# Design review: a minibinder against UPF0102 protein A0U89_06760

The target is UPF0102 protein A0U89_06760, from Acetobacteraceae.

Target sequence: MSYRTGLAAEERAASLLVQEGWEILARRVRTPFGELDLIAANNEMLLMVEVKRRATLVDAAFSVSRRQAERLLAATDFILQTKPDWQREDTRFDILILDAELRVRRVKDALRLM

Starting binder sequence: MDEEALRLAVAYAAGRYPDLSPDDHAFVGSVLVMIAEFAPPDPDLTPEEQFEEFMEKYGKNIEL

The predicted pose of the binder on its target:
């Protein structure tokens, strides 16, 4: 049961976004700077999503290293340059944290914190 | 992860938001530690003062 939870977490995150009115544009998108987990959009916003899984929310803090933050910024910029039809008025990057029971917490606009 | 920083951040979250669950306190504390790792250090603030400044500035970015 444990070794396929990464796909389950990604699927739960995608389902949550659809329920909120987002259209999923792509999943597991490869770029020269790394892979983006989910890309979604509505009429006004392009949303990049990093999905992080923890055994429990209490076990350990999630973290984003400076190197990972730089990689995510570069990957986001690559997408904006190569997929102009995905551009919207706003672009945002969110982190979704899921536990083993697939309960979800969110850090909205996380790149602004970095 | 700095375990002392996380312990302080979780304690701050529990005092600030006593009606939230322990899981939510841990999540808020984790975000505060993440912000602290990217923020310029400020030697004039105690940890509690720093966390309050972070919540004032970034609290709306946290969704439980």

All structures and outcomes here are model predictions, and none has been checked by experiment.

## 1. p.Ala26Leu + p.Ala39Asn

The binder mutant p.Ala26Leu + p.Ala39Asn ranks higher than the starting design and becomes the reference, on which further mutations are built and judged. In helix 2, Leu26 trades alanine's contact with target Val58 for Leu57 and Ala60. Loop position 39, previously without a steady partner, now hydrogen-bonds to the backbone of target Leu113. Either mutation could supply the gain.

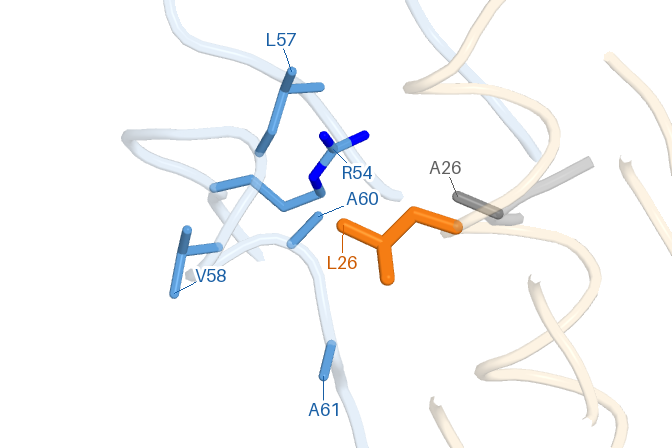
Binder p.Ala26Leu, with the old side chain gray, the new one orange, and target residues including Leu57, Val58 and Ala60 blue. Only one of the repeated predictions is pictured each time, with dashes for its possible hydrogen bonds; the text follows the consensus of the predictions, so the two can differ.

## 2. p.Asp24Glu + p.Asn39Val

With p.Asp24Glu + p.Asn39Val, the modelled interface deteriorates sharply. The longer acid in helix 2 loses the salt bridge to target Arg105, and valine cannot make asparagine's hydrogen bond to target Leu113. Nearby packing against target Leu113 and Met114 also lapses, so both mutations may contribute.

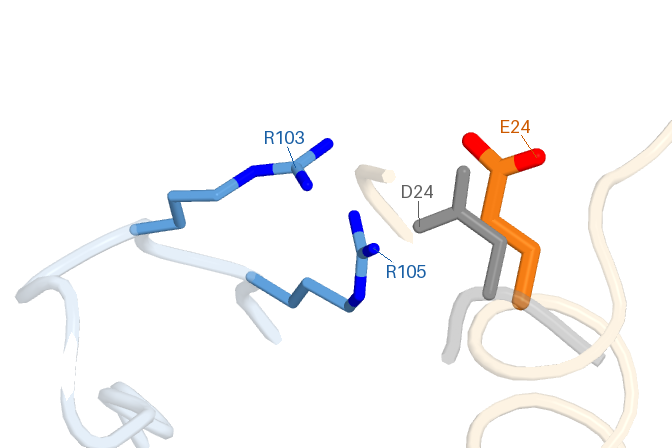
Binder p.Asp24Glu beside target Arg103 and Arg105.

## 3. p.Ser30Thr + p.Asn61Gln

The pair p.Ser30Thr + p.Asn61Gln ranks far lower than the reference. Position 30 in helix 2 moves from target Phe62 to Leu57, and binder Phe27 and Val31 also leave Phe62. Gln61 in helix 3 keeps its hydrogen bonds to target Lys108 and adds one to Asp109, but gives up Leu113. Lost hydrophobic packing may outweigh the extra bond.

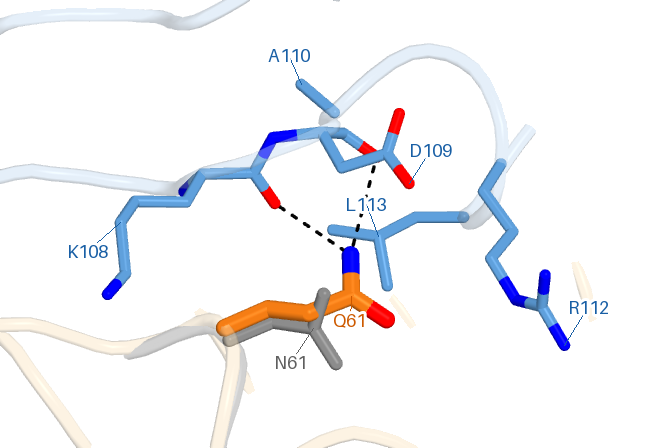
Binder p.Asn61Gln with target Lys108, Asp109 and Leu113.

## 4. p.Pro22Trp

Introducing p.Pro22Trp into helix 2 is expected to reduce affinity. Tryptophan rests against target Leu57, which proline only grazes, but binder Phe27 and Val31 lose target Phe62. The bulky ring may gain its peripheral contact by unsettling the rest of the helix.

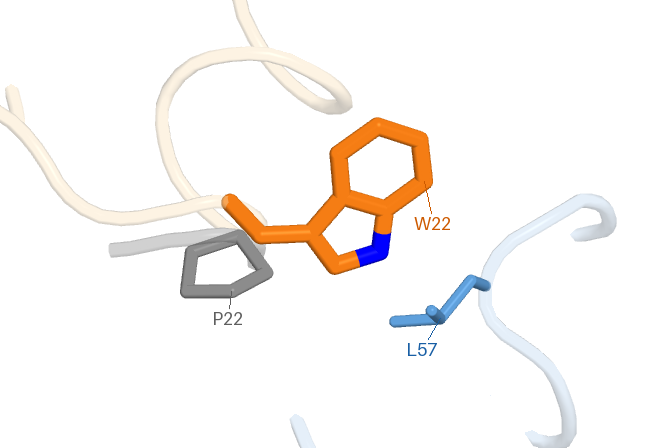
Binder p.Pro22Trp next to target Leu57.

## 5. p.Phe27Met + p.Leu64Phe

The mutant p.Phe27Met + p.Leu64Phe ranks much lower. In helix 2, Phe27 contacts target Phe62, Ile97, Arg105, Arg106 and Val107; methionine keeps only Arg105 and turns to Arg54 and Leu57. Binder position 64 still lies against target Arg105. The binder shifts, breaking its Asp24 salt bridge, which suggests that the ring at 27 anchors the pose, though the mutations are not separated here.

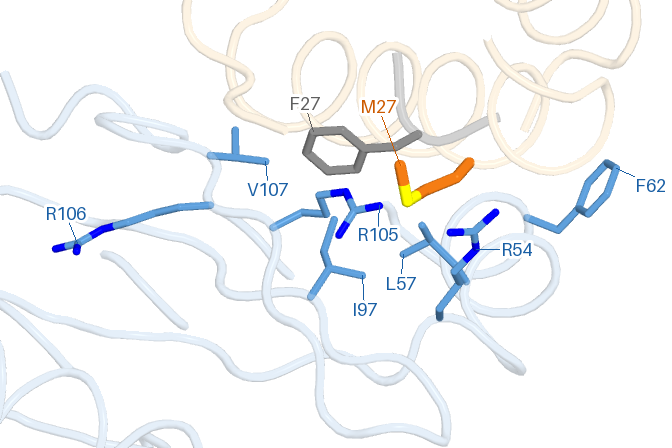
Binder p.Phe27Met among target Arg54, Leu57, Phe62, Ile97 and Arg105.

## 6. p.Asn61Asp

On its own, p.Asn61Asp is expected to reduce affinity greatly. Aspartate keeps the main-chain pairing with target Lys108 and gains a salt bridge to Arg112, but loses the second bond to the Lys108 backbone and the contact with Leu113. Binder Lys60 also ends up near the like-charged target Arg112. The amide's hydrogen-bond donor, which aspartate lacks, is plausibly part of what matters.

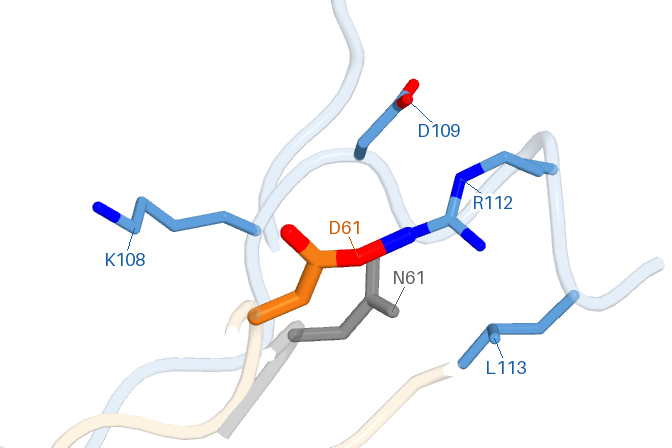
Binder p.Asn61Asp with target Lys108, Arg112 and Leu113.

## 7. p.Asp23Met + p.Val31Leu

The modelled interface deteriorates markedly with p.Asp23Met + p.Val31Leu, both in helix 2. Position 23 moves from target Leu57 to Arg54, while Leu31 keeps valine's partners, target Phe62 and Val107. These small contact changes do not explain so large a drop.

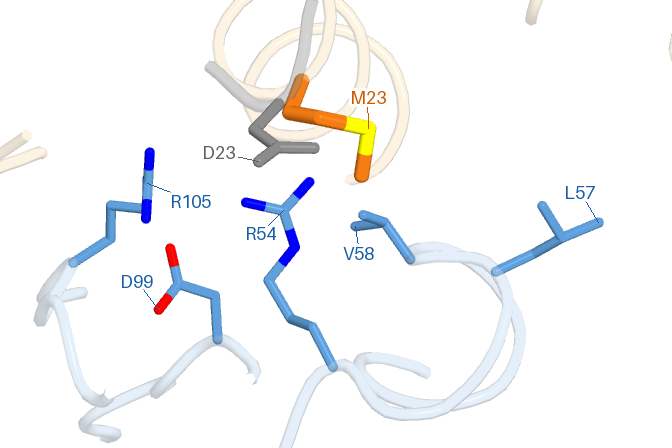
Binder p.Asp23Met near target Arg54, Leu57 and Asp99.

## 8. p.Met34Tyr

The helix 2 mutant p.Met34Tyr ranks lower. Tyrosine retains methionine's contacts with target Phe62, Val64 and Met114 and hydrogen-bonds to the Ala110 backbone. Binder Ser30 gains a bond to the backbone of target Phe62 as well. The contacts leave the decline unexplained, although the rigid ring may be hard to accommodate.

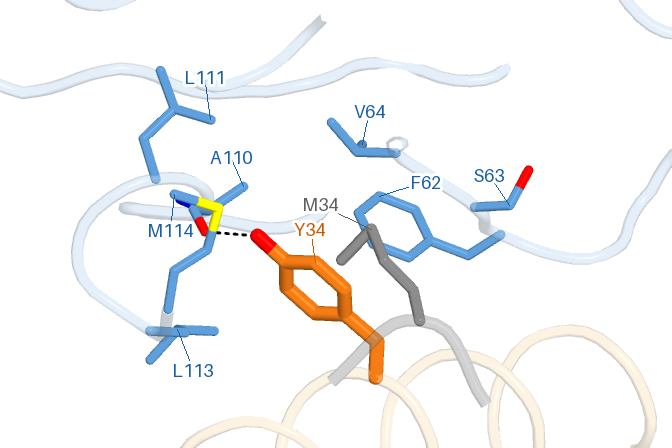
Binder p.Met34Tyr among target Phe62, Val64, Ala110 and Met114.

## 9. p.Leu64Glu

At the binder's C-terminus, p.Leu64Glu is expected to reduce affinity substantially. Leucine lies against target Arg105. An acid might seem a natural partner for arginine, but this mutant cannot be placed reliably, so its contacts offer no explanation.

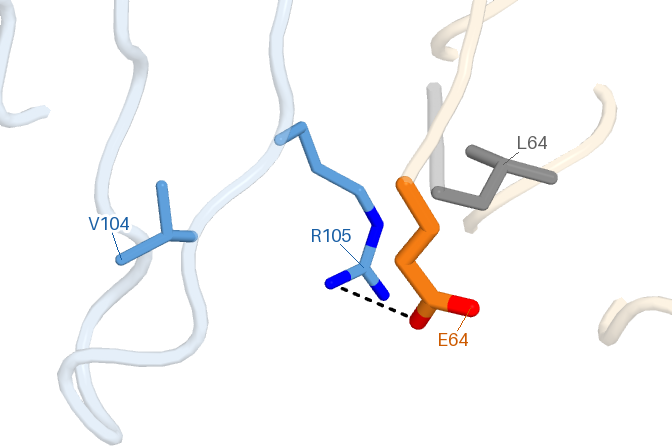
Binder p.Leu64Glu with target Val104 and Arg105.

## 10. p.Leu26Lys

With p.Leu26Lys the ranking is essentially unchanged, and the reference keeps leucine. Lysine contacts target Val58 instead of Leu57 and Ala60, and binder Phe27 loses target Phe62. Position 26 appears tolerant, perhaps because lysine's long aliphatic stem can also pack.

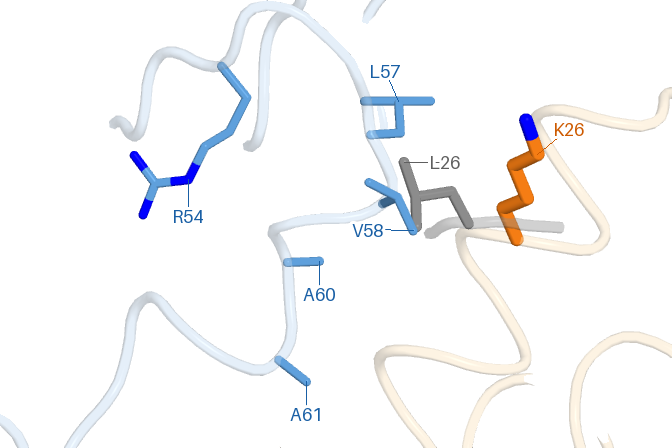
Binder p.Leu26Lys beside target Leu57, Val58 and Ala60.

## 11. p.Glu63Leu

Placing p.Glu63Leu in the C-terminal loop makes the modelled interface deteriorate. Leucine preserves the main-chain bond to target Arg106 and touches Lys108, but forfeits the Arg106 salt bridge. Binder Phe27, Val31 and Met34 also lose target Phe62. An acid probably suits this basic strand better.

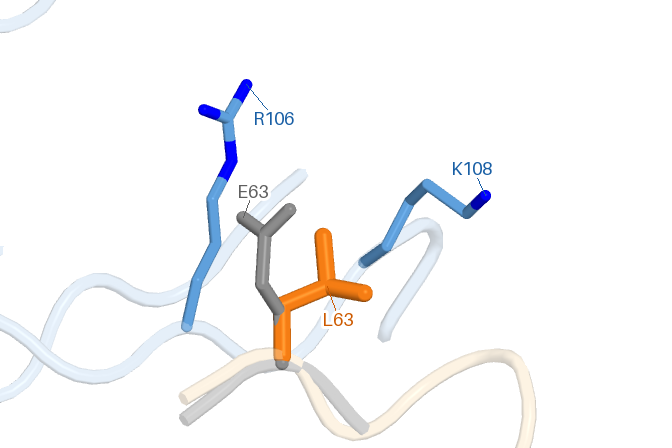
Binder p.Glu63Leu with target Arg106 and Lys108.

## 12. p.Met34Asn

The modelled interface improves with p.Met34Asn, and this mutant becomes the reference. Asparagine gives up target Met114, keeps Phe62 and Val64, adds Ser63 and hydrogen-bonds to the Val64 backbone. Binder Ile35 picks up target Met114, while binder Leu26 reaches target Ala61. Binder Ser30 bonds to the target Phe62 backbone, but it also does so with Tyr34, so the compact amide and its own bond are the likelier advantage.

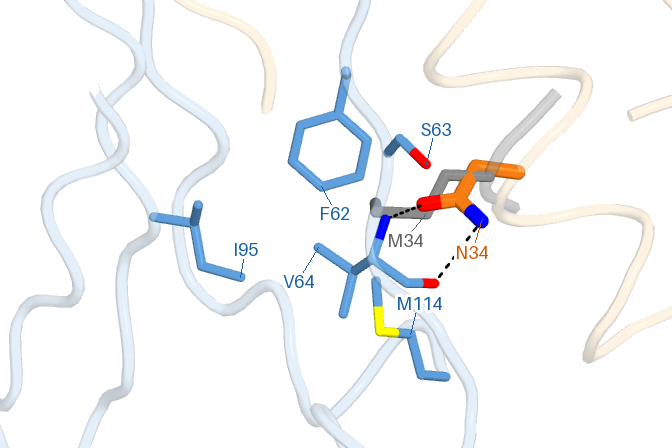
Binder p.Met34Asn among target Phe62, Ser63, Val64 and Met114.

## 13. p.Phe27Ala + p.Tyr58Arg

Against the new reference, p.Phe27Ala + p.Tyr58Arg ranks far lower. Alanine removes the ring lying among target Phe62, Ile97 and Val107, and arginine puts a charge where Tyr58 of helix 3 meets target Leu113. No dependable pose emerges; lost hydrophobic packing at either site could be responsible.

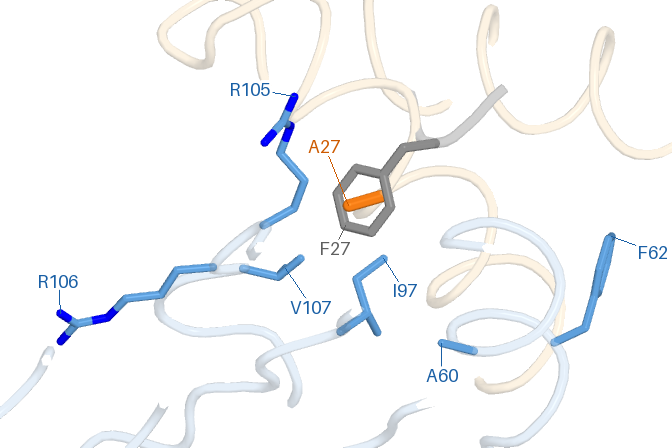
Binder p.Phe27Ala with target Phe62, Ile97 and Val107.

## 14. p.Phe27Tyr

The mutation p.Phe27Tyr is expected to reduce affinity. Tyrosine keeps target Ile97, Arg105 and Val107 and hydrogen-bonds to the Arg106 backbone, but leaves Phe62. Binder Ile35 and Leu64 lose target Met114 and Arg105, respectively. Satisfying the hydroxyl may draw the ring out of its preferred seat.

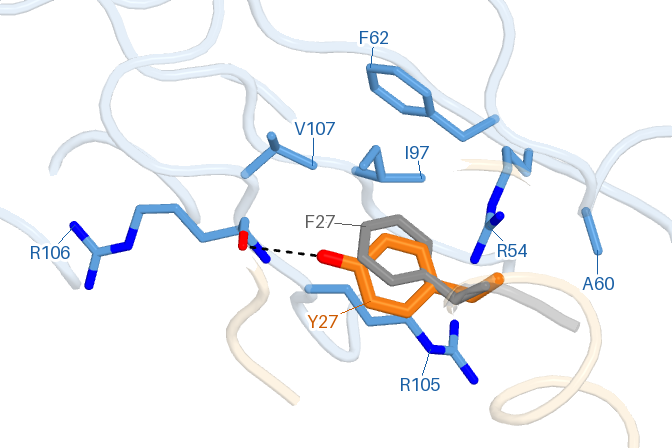
Binder p.Phe27Tyr among target Phe62, Ile97, Arg106 and Val107.

## 15. p.Phe27Pro

With p.Phe27Pro, the design ranks much lower. Its placement is too uncertain to assign new contacts. Proline cannot fill the phenyl ring's space and lacks the backbone NH that a helix uses, so both packing and helix 2 probably suffer.

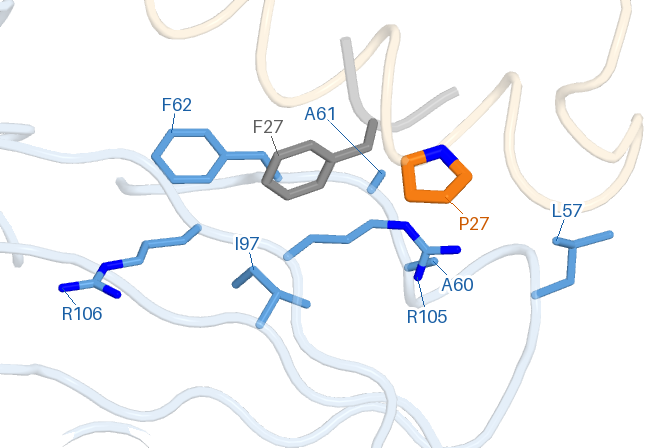
Binder p.Phe27Pro, laid onto the reference pose, with target Phe62, Ile97 and Arg105.

## 16. p.Phe38Glu

Under p.Phe38Glu, the modelled interface deteriorates severely. At the end of helix 2, phenylalanine covers target Arg66, Ala69 and Met114, whereas glutamate only brushes Arg66 and forms no salt bridge. Packing against target Ala61 and Phe62 also thins. This patch seems to need nonpolar surface more than an opposite charge.

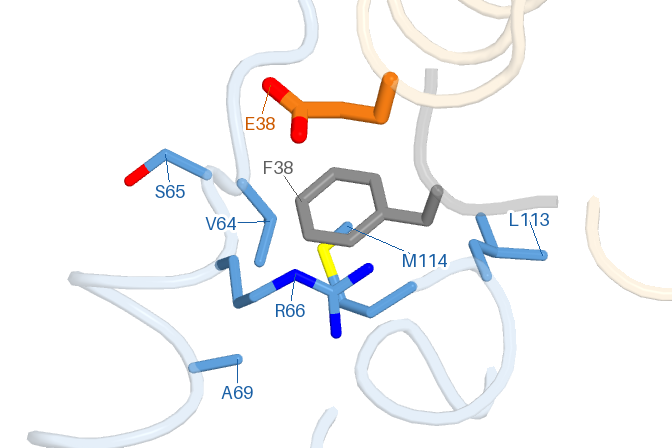
Binder p.Phe38Glu near target Arg66, Ala69 and Met114.

## 17. p.Phe38Asn + p.Asn39Val

Together, p.Phe38Asn + p.Asn39Val are expected to reduce affinity strongly. Asn38 keeps target Met114 and bonds through its backbone to Arg66, but the ring's packing against Arg66 and Ala69 is gone. Val39 again loses the hydrogen bond to target Leu113. Both losses plausibly count, though valine is never tried alone.

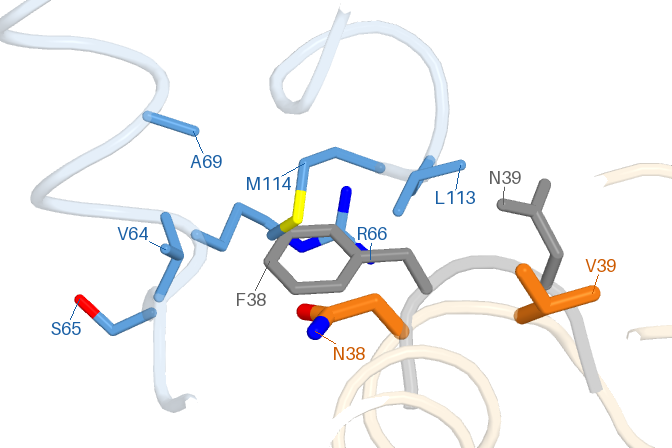
Binder p.Phe38Asn + p.Asn39Val with target Arg66, Ala69, Leu113 and Met114.

## 18. p.Ile62Phe

The loop mutant p.Ile62Phe ranks lower. Neither side chain does more than skim target Arg106, yet binder Phe27 loses target Ile97 and binder Ile35 loses target Met114. The effect is probably indirect, perhaps through the binder's own packing.

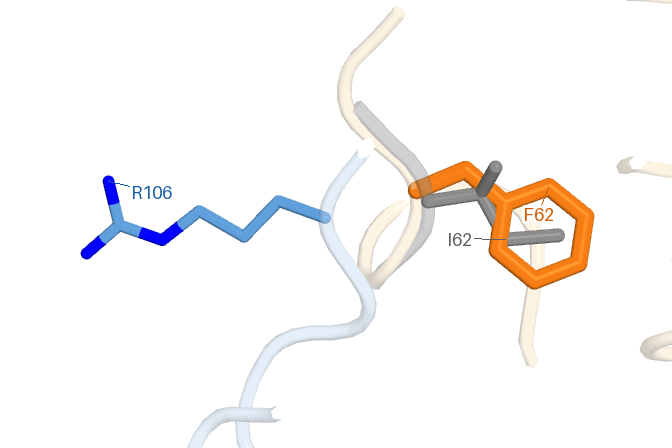
Binder p.Ile62Phe beside target Arg106.

## Final design and what the target favors

The best design is mutant 12, which carries p.Ala26Leu + p.Met34Asn + p.Ala39Asn. It ranks far higher than the start, and its interface is predicted with confidence.

Final binder sequence: MDEEALRLAVAYAAGRYPDLSPDDHLFVGSVLVNIAEFNPPDPDLTPEEQFEEFMEKYGKNIEL

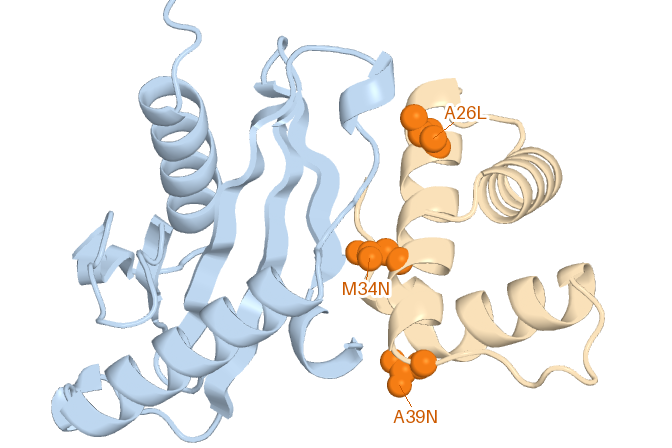
The final complex, with the target pale blue, the binder pale orange and side chains that differ from the start as orange spheres.

The predictions favor two phenylalanines on binder helix 2: Phe27 against target Phe62, Ile97 and Val107, and Phe38 against target Arg66, Ala69 and Met114. Binder Val31, Ile35 and Tyr58 extend this nonpolar face. Around it, short amides are favored for engaging the target's backbone, with binder Asn34, Asn39 and Asn61 bonding to target Val64, Leu113 and Lys108, respectively. Binder Asp23, Asp24 and Glu63 complement the target's basic strand from Arg103 to Lys108, while binder Leu64 rests on target Arg105. Binder position 26 accepts leucine or lysine.

The single binder mutants argue against tyrosine or proline at 27, acids at 38, 61 or 64 despite nearby target arginines, leucine in place of the acid at 63, and bulky aromatics at 22, 34 or 62. In these models, a new contact is no assurance of a gain, particularly when the existing hydrophobic packing is lost to make it.